Mutations in a minibinder against a DUF2023 domain-containing protein

The starting design was a 71-residue minibinder that laid four strands across the helices and strand edge of a DUF2023 domain-containing protein from Bacteroidota. All structures and effects described here came from computational prediction, not from measurement.

Target sequence: MNRSTSLKLGIDNSDRMRVTCAEYKSAEMQILMHHVYEYKKGLRNLVLHTMHMKEQYKTEELLKRRGISFITQALSSSKINVFFGDSKCVSIIKSFGNKNLNEFSDEEDFILGTMLGYDRMQQCERFLKRKELQSKALFCHMNSTKSHS

Starting binder sequence: MKIRFYHLFIFHIEKEDGTRYLIRISIIIDIEIDKNGNIKIKISIFIHITIQKGKDEETESKVIQFYFYFD

A model of the two together, with the target as the first chain:
């Protein structure tokens, strides 16, 4: 149904086309409008859109006008991440607190990856690997606090 | 008359360094037939890449877009 329709349809081309091609264009608003289109069609529940911070105001105004929930986080000195989509998904991200993505717990990271649409088994593998690294760090700390006695 | 076809391809890629990519390729074909029977076709391709980097690194995204016009 929805998955098979969105994932496996081939590309249809006309046999009798006269072609005028356009190269890639860095049109940030066209990109944003495409993301909004996919969300409105129900193809995405949560969208992550990374942009230059100078585009923040226009992006937030468009999302507000369309009634779309969002949260913005600094990514670097010049870039931001905007998460937008279902109000429940956005509320979950807000509940994690005011912190950077690299400060997320393993559980928070798993929830985010699932909402973004990563493959569930890959998310499971990522979760277990992160827990293994956490256990190794604790073990090394315990060993390093023991004296040479 | 206006007709739109939408096709979505989703790929998950993991590199040996642990970096993971979620790649969505959206193909939109818009066909417009005016009252004189002239046919205009616009093909829009969006490649949205979400990058989930290794431990303690940020998640980010990139988009590449192409447009093709036929009339």
């Amino acid at each position: 149904m929805n998955r098979s329709t969105s994932l496996k349809l081939g590309i249809d081309n006309s046999d009798r086309m006269r072609v005028t091609c356009a190269e890639y264009k860095s049109a940030e608003m066209q990109i944003l409008m495409h993301h909004v289109y996919e969300y409105k069609k129900g193809l995405r529940n949560l969208v992550l859109h990374t942009m230059h911070m100078k585009e923040q105001y226009k992006t937030e105004e468009l999302l507000k006008r369309r009634g779309i929930s969002f949260i913005t986080q600094a990514l670097s000195s010049s870039k931001i991440n905007v998460f937008f989509g279902d109000s429940k998904c956005v509320s979950i991200i807000k509940s994690f607190g005011n912190k950077n993505l690299n400060e997320f717990s393993d559980e928070e990271d798993f929830i985010l990856g699932t909402m973004l649409g990563y493959d569930r088994m890959q998310q499971c593998e990522r979760f277990l690997k992160r827990k293994e690294l956490q256990s190794k760090a604790l073990f090394c700390h315990m060993n390093s606090t023991k004296s040479h006695s | 008359m206006k007709i739109r076809f939408y096709h979505l391809f989703i790929f998950h890629i993991e590199k040996e360094d642990g970096t993971r990519y979620l790649i969505r390729i959206s193909i939109i074909i818009d066909i417009e037939i005016d009252k004189n029977g002239n046919i205009k076709i616009k093909i829009s391709i969006f490649i949205h890449i979400t990058i989930q980097k290794g431990k303690d690194e940020e998640t980010e995204s990139k988009v590449i877009q192409f447009y093709f016009y036929f009339d």

Binder Tyr6, Arg24 and Ser26 made polar contacts with target Glu38. The binder's third strand reached target Tyr118, and its fourth ran beside target Leu48 and Thr50. Each mutant was built on the running best and compared with it. Mutations always refer to the binder.

The first mutant combined Leu8Glu and Ile10Leu. Leu8 had grazed target Glu38, and Ile10 had no lasting contact. The pair was predicted to be deleterious, and no reliable binding pose emerged. Repulsion between the new glutamate and target Glu38 may have contributed.

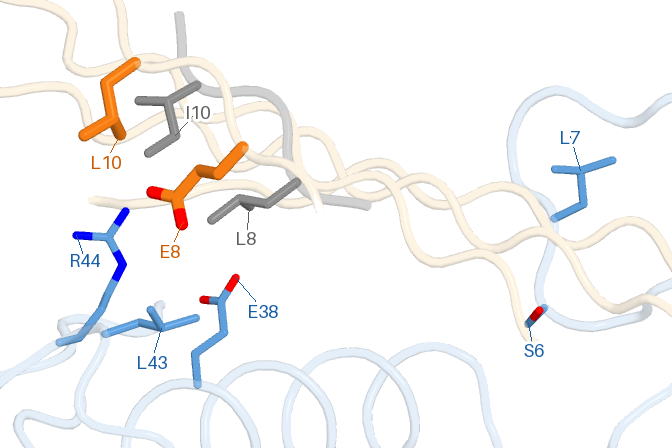
Leu8Glu and Ile10Leu near target Glu38, Leu43 and Arg44, with old side chains gray, new ones orange and target residues blue. Here and below, any dashes link polar atoms that lie close in one sampled model; the text follows the consensus of the predictions, so the two can differ.

Gln52Val and Thr59Val altered residues that lay against target Tyr118 and Arg126, and target Leu48, respectively. The prediction was deleterious, with the binder's placement uncertain. Both mutations removed polar groups, but neither could be blamed individually.

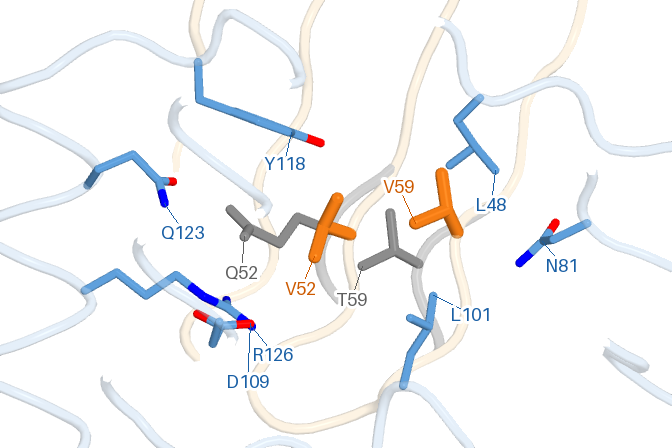
Thr59Val and Gln52Val, overlaid on the earlier pose, with target Leu48, Asn81, Tyr118 and Arg126.

Arg20His came with Ile51Val. Arg20 had rested on target Gln122 and Arg126, hydrogen bonding to the former's backbone, while Ile51 brushed target Tyr118. This mutant was predicted to be deleterious and had no dependable pose. Histidine may have been too short to replace arginine's contacts.

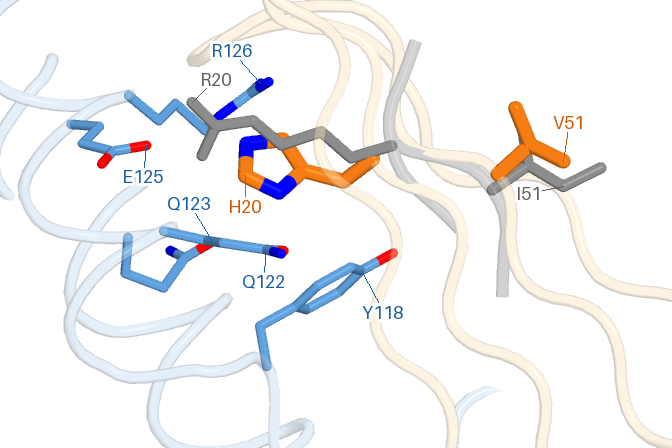
Arg20His and Ile51Val, overlaid on the earlier pose, with target Tyr118, Gln122 and Arg126.

Arg4Thr, Ile43Asn and Thr59Arg changed a hydrogen-bond partner of target Tyr37, a residue without stable target contacts, and a neighbor of target Leu48, respectively. Together they were predicted to be deleterious. The complex could not be modelled confidently, leaving the cause open.

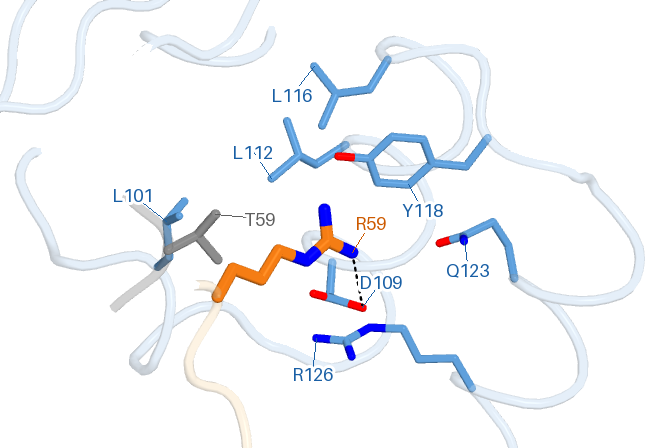
Thr59Arg with target Asp109, Leu112, Leu116 and Tyr118.

In His7Tyr with Arg24Phe, only Arg24 had been at the interface, forming a salt bridge with target Glu38 beside target Arg44. A deleterious effect was predicted, without a trustworthy pose. Phenylalanine cannot form that salt bridge, a plausible cause.

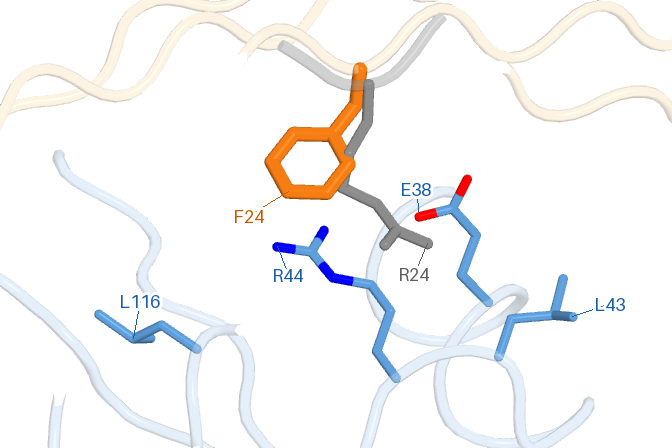
Arg24Phe, overlaid on the earlier pose, with target Glu38 and Arg44.

Another mutant carried Glu14Lys, Gln52Ile and Val63Leu. Glu14 had sat near the like charge of target Glu125, Gln52 against target Tyr118 and Arg126, and Val63 against target Ile31. The set was predicted to be deleterious. No pose was secure enough to show whether reversing the charge had offered any advantage.

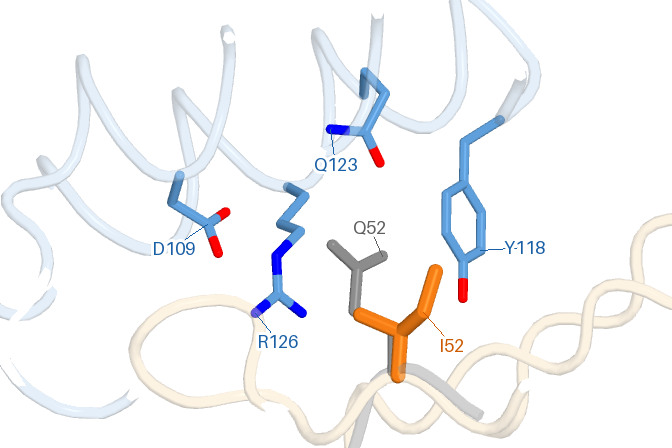
Gln52Ile, overlaid on the earlier pose, with target Tyr118 and Arg126.

Leu8Phe and Asp56Asn replaced residues in light contact with target Glu38 and Asn102, respectively. They were predicted to be deleterious and left the pose unresolved. Such marginal starting contacts did not explain the result.

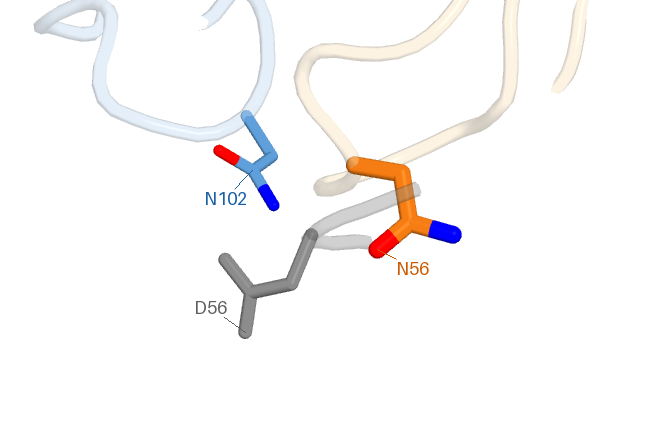
Asp56Asn, overlaid on the earlier pose, with target Asn102.

Thr50Ile, Asp56Phe and Glu57Tyr came next. Binder Thr50 had lain against target Tyr118, while both acidic residues only skimmed target Asn102. The mutant was predicted to be strongly beneficial and became the running best. In a shifted pose, Tyr57 settled among target Leu48, Leu112, Leu116 and Tyr118, with hydrogen bonds to target Asp109 and, through its backbone, target Asn81. Ile50 kept the threonine's contacts, and Phe56 grazed target Leu101. Burying an aromatic ring in this largely hydrophobic pocket probably helped, although no mutation was tested alone.

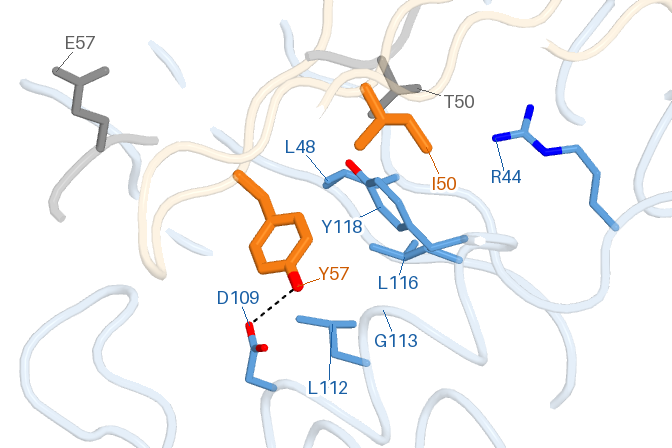
Glu57Tyr and Thr50Ile, with the old binder overlaid on the new pose, beside target Leu48, Leu112, Leu116 and Tyr118.

Phe46Met and Phe56Ile replaced one ring lying on target Ile31 and His34 and another at the edge of target Leu101. The pair was predicted to be neutral and was not kept. Met46 preserved the ring's contacts and added target His35, while Ile56 met target Leu101 and Asn102. Other hydrophobic side chains apparently sufficed in this pose.

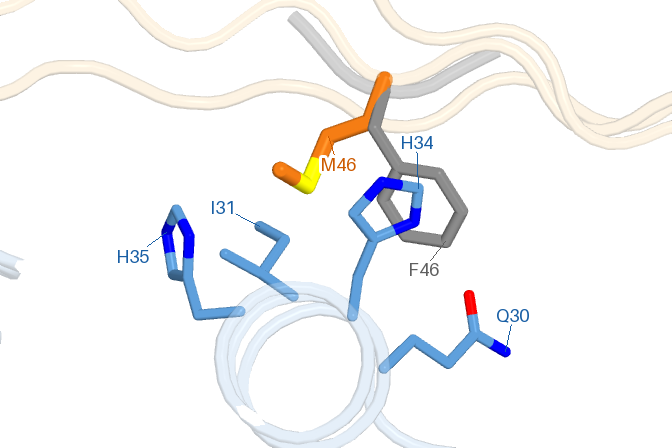
Phe46Met with target Ile31, His34 and His35.

Asn38Lys changed a residue away from the interface, and its companion Tyr57Trp changed the ring among the target's leucines. This combination was predicted to be beneficial and was carried forward. Trp57 retained the tyrosine's partners and also reached target Phe104, Gly113 and Asn102, while Lys38 made no persistent contact. The larger ring likely filled the pocket more completely.

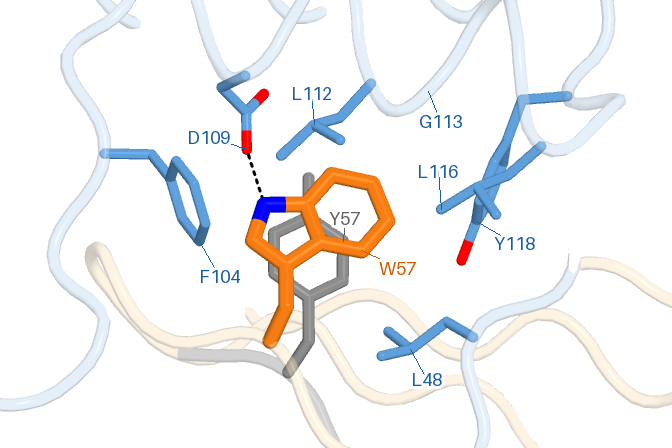
Tyr57Trp with target Leu48, Phe104, Leu112, Gly113, Leu116 and Tyr118.

Tyr6Phe, Leu22Phe and Phe70Pro followed. Tyr6 had hydrogen bonded to target Glu38 and touched target Leu43, Leu22 had leaned on target Tyr118, and Phe70 had no regular partner. The predicted effect was deleterious. Phe6 kept target Leu43 but lost the hydrogen bond, Phe22 added target Gln122, and Pro70 stayed clear. The missing hydroxyl was a plausible cost.

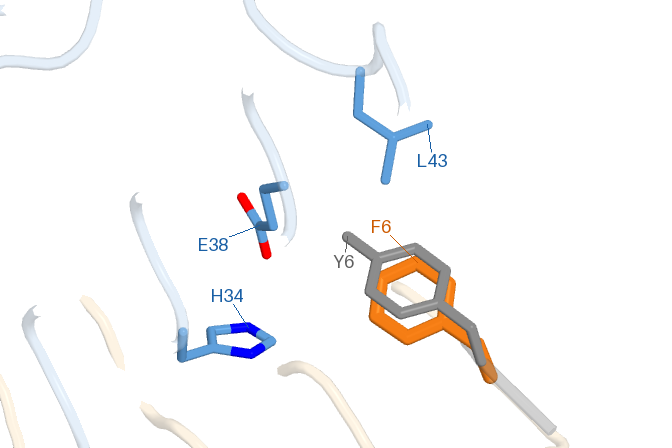
Tyr6Phe with target His34, Glu38 and Leu43.

Phe9Arg and Glu16Lys, both outside the interface, accompanied Trp57Glu, which removed the pocket-filling ring. The mutant was predicted to be beneficial and took over as the running best. Glu57 kept only its backbone hydrogen bond to target Asn81, and neither new basic residue engaged the target. However, the pose shifted, and binder Phe56 now lay against target Asp109, Leu112, Gly113 and Leu116. The neighboring ring had apparently taken over much of the pocket, though the contacts did not establish why this arrangement was preferred.

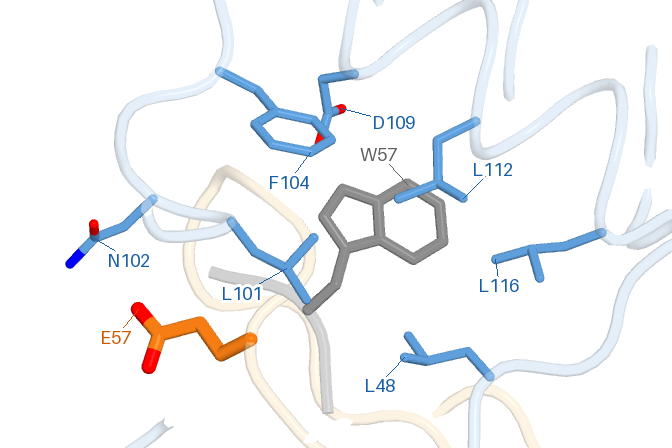
Trp57Glu with target Leu48, Phe104, Asp109, Leu112 and Leu116.

Arg20Trp, Arg24Phe and Phe46Tyr were then combined. Arg20 had contacted target Gln122 and Arg126, Arg24 had paired with target Glu38, and Phe46 had covered target Ile31 and His34. These mutations were predicted to be strongly deleterious. The binder moved, with Trp20 meeting target Tyr118 and Arg126, Tyr46 keeping the old contacts, and Phe24 merely brushing target Leu116. Losing the salt bridge was a likely factor, consistent with the earlier Arg24Phe mutant.

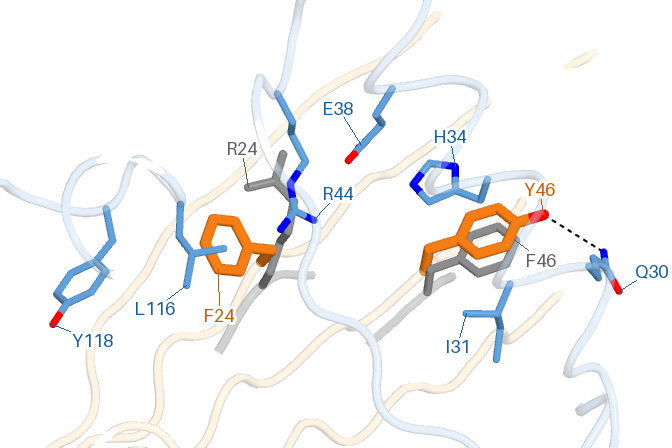
Phe46Tyr and Arg24Phe with target Ile31, His34, Glu38 and Arg44.

Leu22Ile, Glu58Asp and Val63Ala also came as a set. Leu22 had touched target Tyr118, and Val63 target Ala27 and Ile31. Glu58 had lain along target Thr50 and Leu75, forming a salt bridge with target Lys79. The prediction was strongly deleterious. Ile22 kept its partner, but Asp58 lost the salt bridge and scarcely reached target Leu75, and Ala63 lost target Ala27. The two shortened side chains probably lacked the necessary reach.

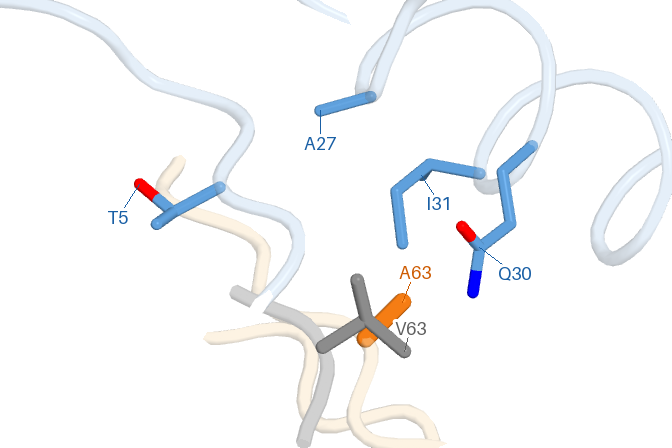
Val63Ala with target Ala27, Gln30 and Ile31.

Gly54Trp was paired with Tyr69Leu. The backbone of loop residue Gly54 had hydrogen bonded to target Arg126, whereas Tyr69 had no consistent contact. A strongly deleterious effect was predicted. The pose changed, Trp54 and Leu69 only grazed target Arg126 and Arg16, respectively, and binder Lys55 lost contacts with target Phe104 and Asp109. The loop may have needed glycine's small size or backbone freedom.

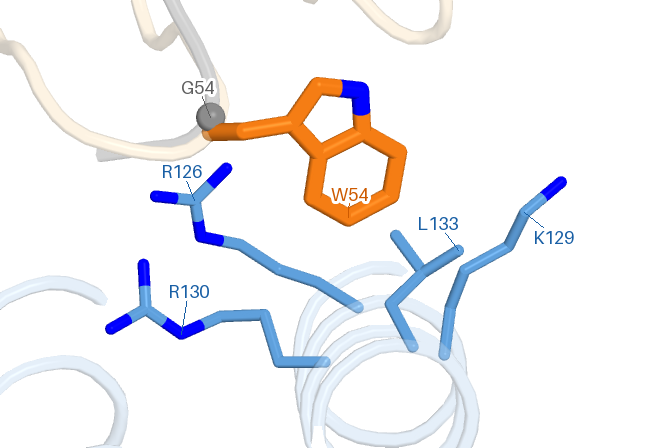
Gly54Trp with target Arg126, Lys129 and Arg130.

Phe56Gly, Glu57Tyr and Tyr67Glu changed the pocket's occupant, its neighbor bonded to target Asn81, and a residue with no stable partner. The mutant was predicted to be deleterious. As the pose shifted, Tyr57 entered the pocket, Gly56 skimmed target Leu101 and Asn102, and Glu67 remained unengaged. Filling the pocket was evidently not enough to match the running best, perhaps because glycine loosened the loop.

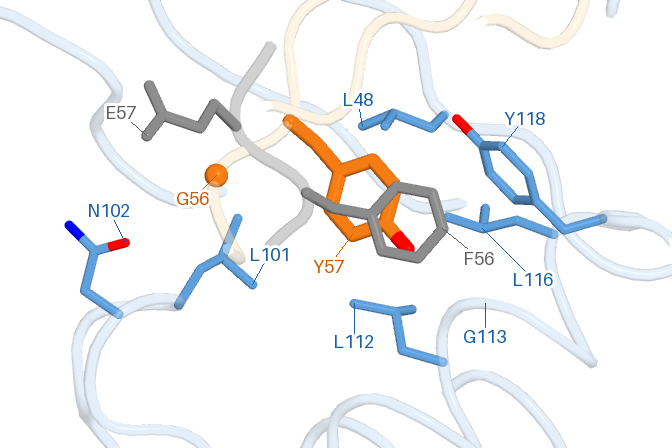
Glu57Tyr and Phe56Gly with target Leu48, Leu101, Leu112, Leu116 and Tyr118.

Leu22Pro, Gln52Ile and Gln65Ser were tried together. Leu22 had rested on target Tyr118, Gln52 now only brushed target Asp109, Gln123 and Arg126, and Gln65 hydrogen bonded to target Gln30. The set was predicted to be neutral and was not adopted. Despite a shifted pose, Pro22 and Ser65 kept their predecessors' contacts, and Ile52 grazed target Arg126. That continuity may explain the tolerance, although proline usually suits strands poorly.

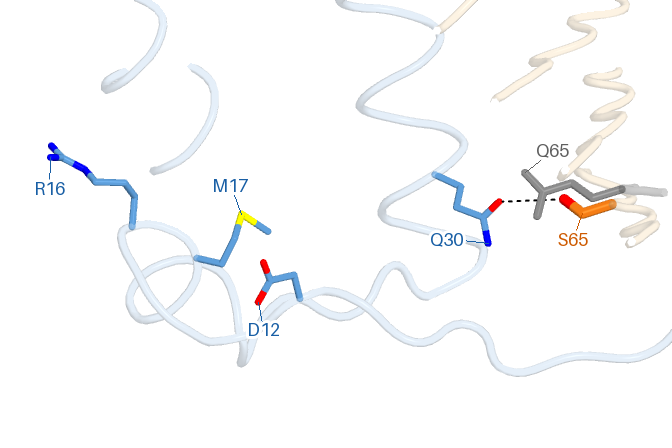
Gln65Ser with target Arg16, Met17 and Gln30.

Ile28Val came with Thr59Ala and Phe70Tyr. Ile28 had covered target His34 and Tyr37, Thr59 had touched target Leu48 and hydrogen bonded to target Thr50, and Phe70 was unengaged. The mutant was predicted to be deleterious. Val28 hardly reached target His34, and Ala59 kept its packing and backbone bonding but lost the hydroxyl's hydrogen bonds. These losses seemingly outweighed Tyr70's new contacts with target Arg16 and Met17.

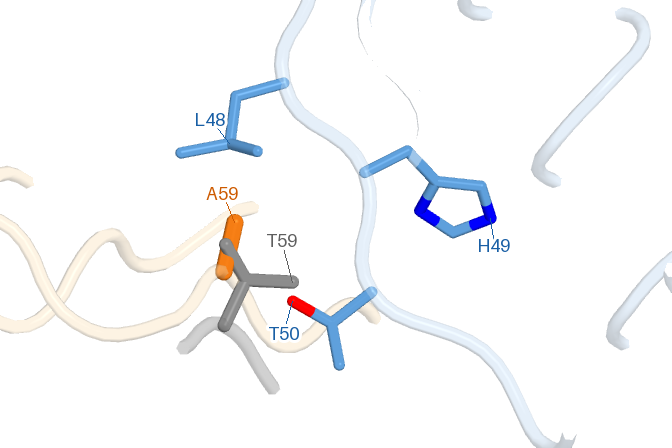
Thr59Ala with target Leu48, His49 and Thr50.

The best design overall came from the Phe9Arg, Glu16Lys and Trp57Glu mutant. It also retained Asn38Lys, Thr50Ile and Asp56Phe, while position 57 had returned to glutamate. Its modelled interface was confident, and its predicted binding was far better than that of the start.

Final binder sequence: MKIRFYHLRIFHIEKKDGTRYLIRISIIIDIEIDKNGKIKIKISIFIHIIIQKGKFEETESKVIQFYFYFD

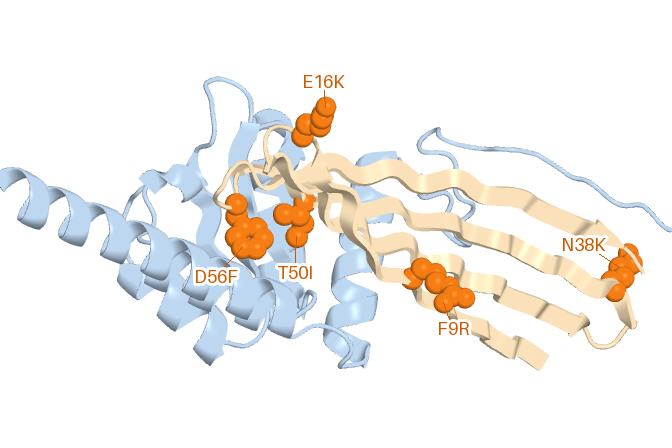
The final complex, with the target pale blue, the binder pale orange and side chains differing from the start as orange spheres.

The predictions favored an aromatic side chain against target Leu112 and Leu116, supplied from binder position 56 or 57 and best as Phe56 beside Glu57. They also favored hydrophobic cover for target Tyr118 from binder Ile10, Leu22 and Ile50, and for target Ile31 and His34 from binder Ile28, Phe46 and Val63. The preferred polar contacts paired binder Arg24 and Tyr6 with target Glu38, binder Glu58 with target Lys79, and binder Thr59 with target Thr50.

Because mutations came in groups, the individual preferences remained inferences. The predictions argued against removing those charges and hydroxyls, shortening binder residues 28, 58 or 63, or placing a bulky side chain at binder Gly54.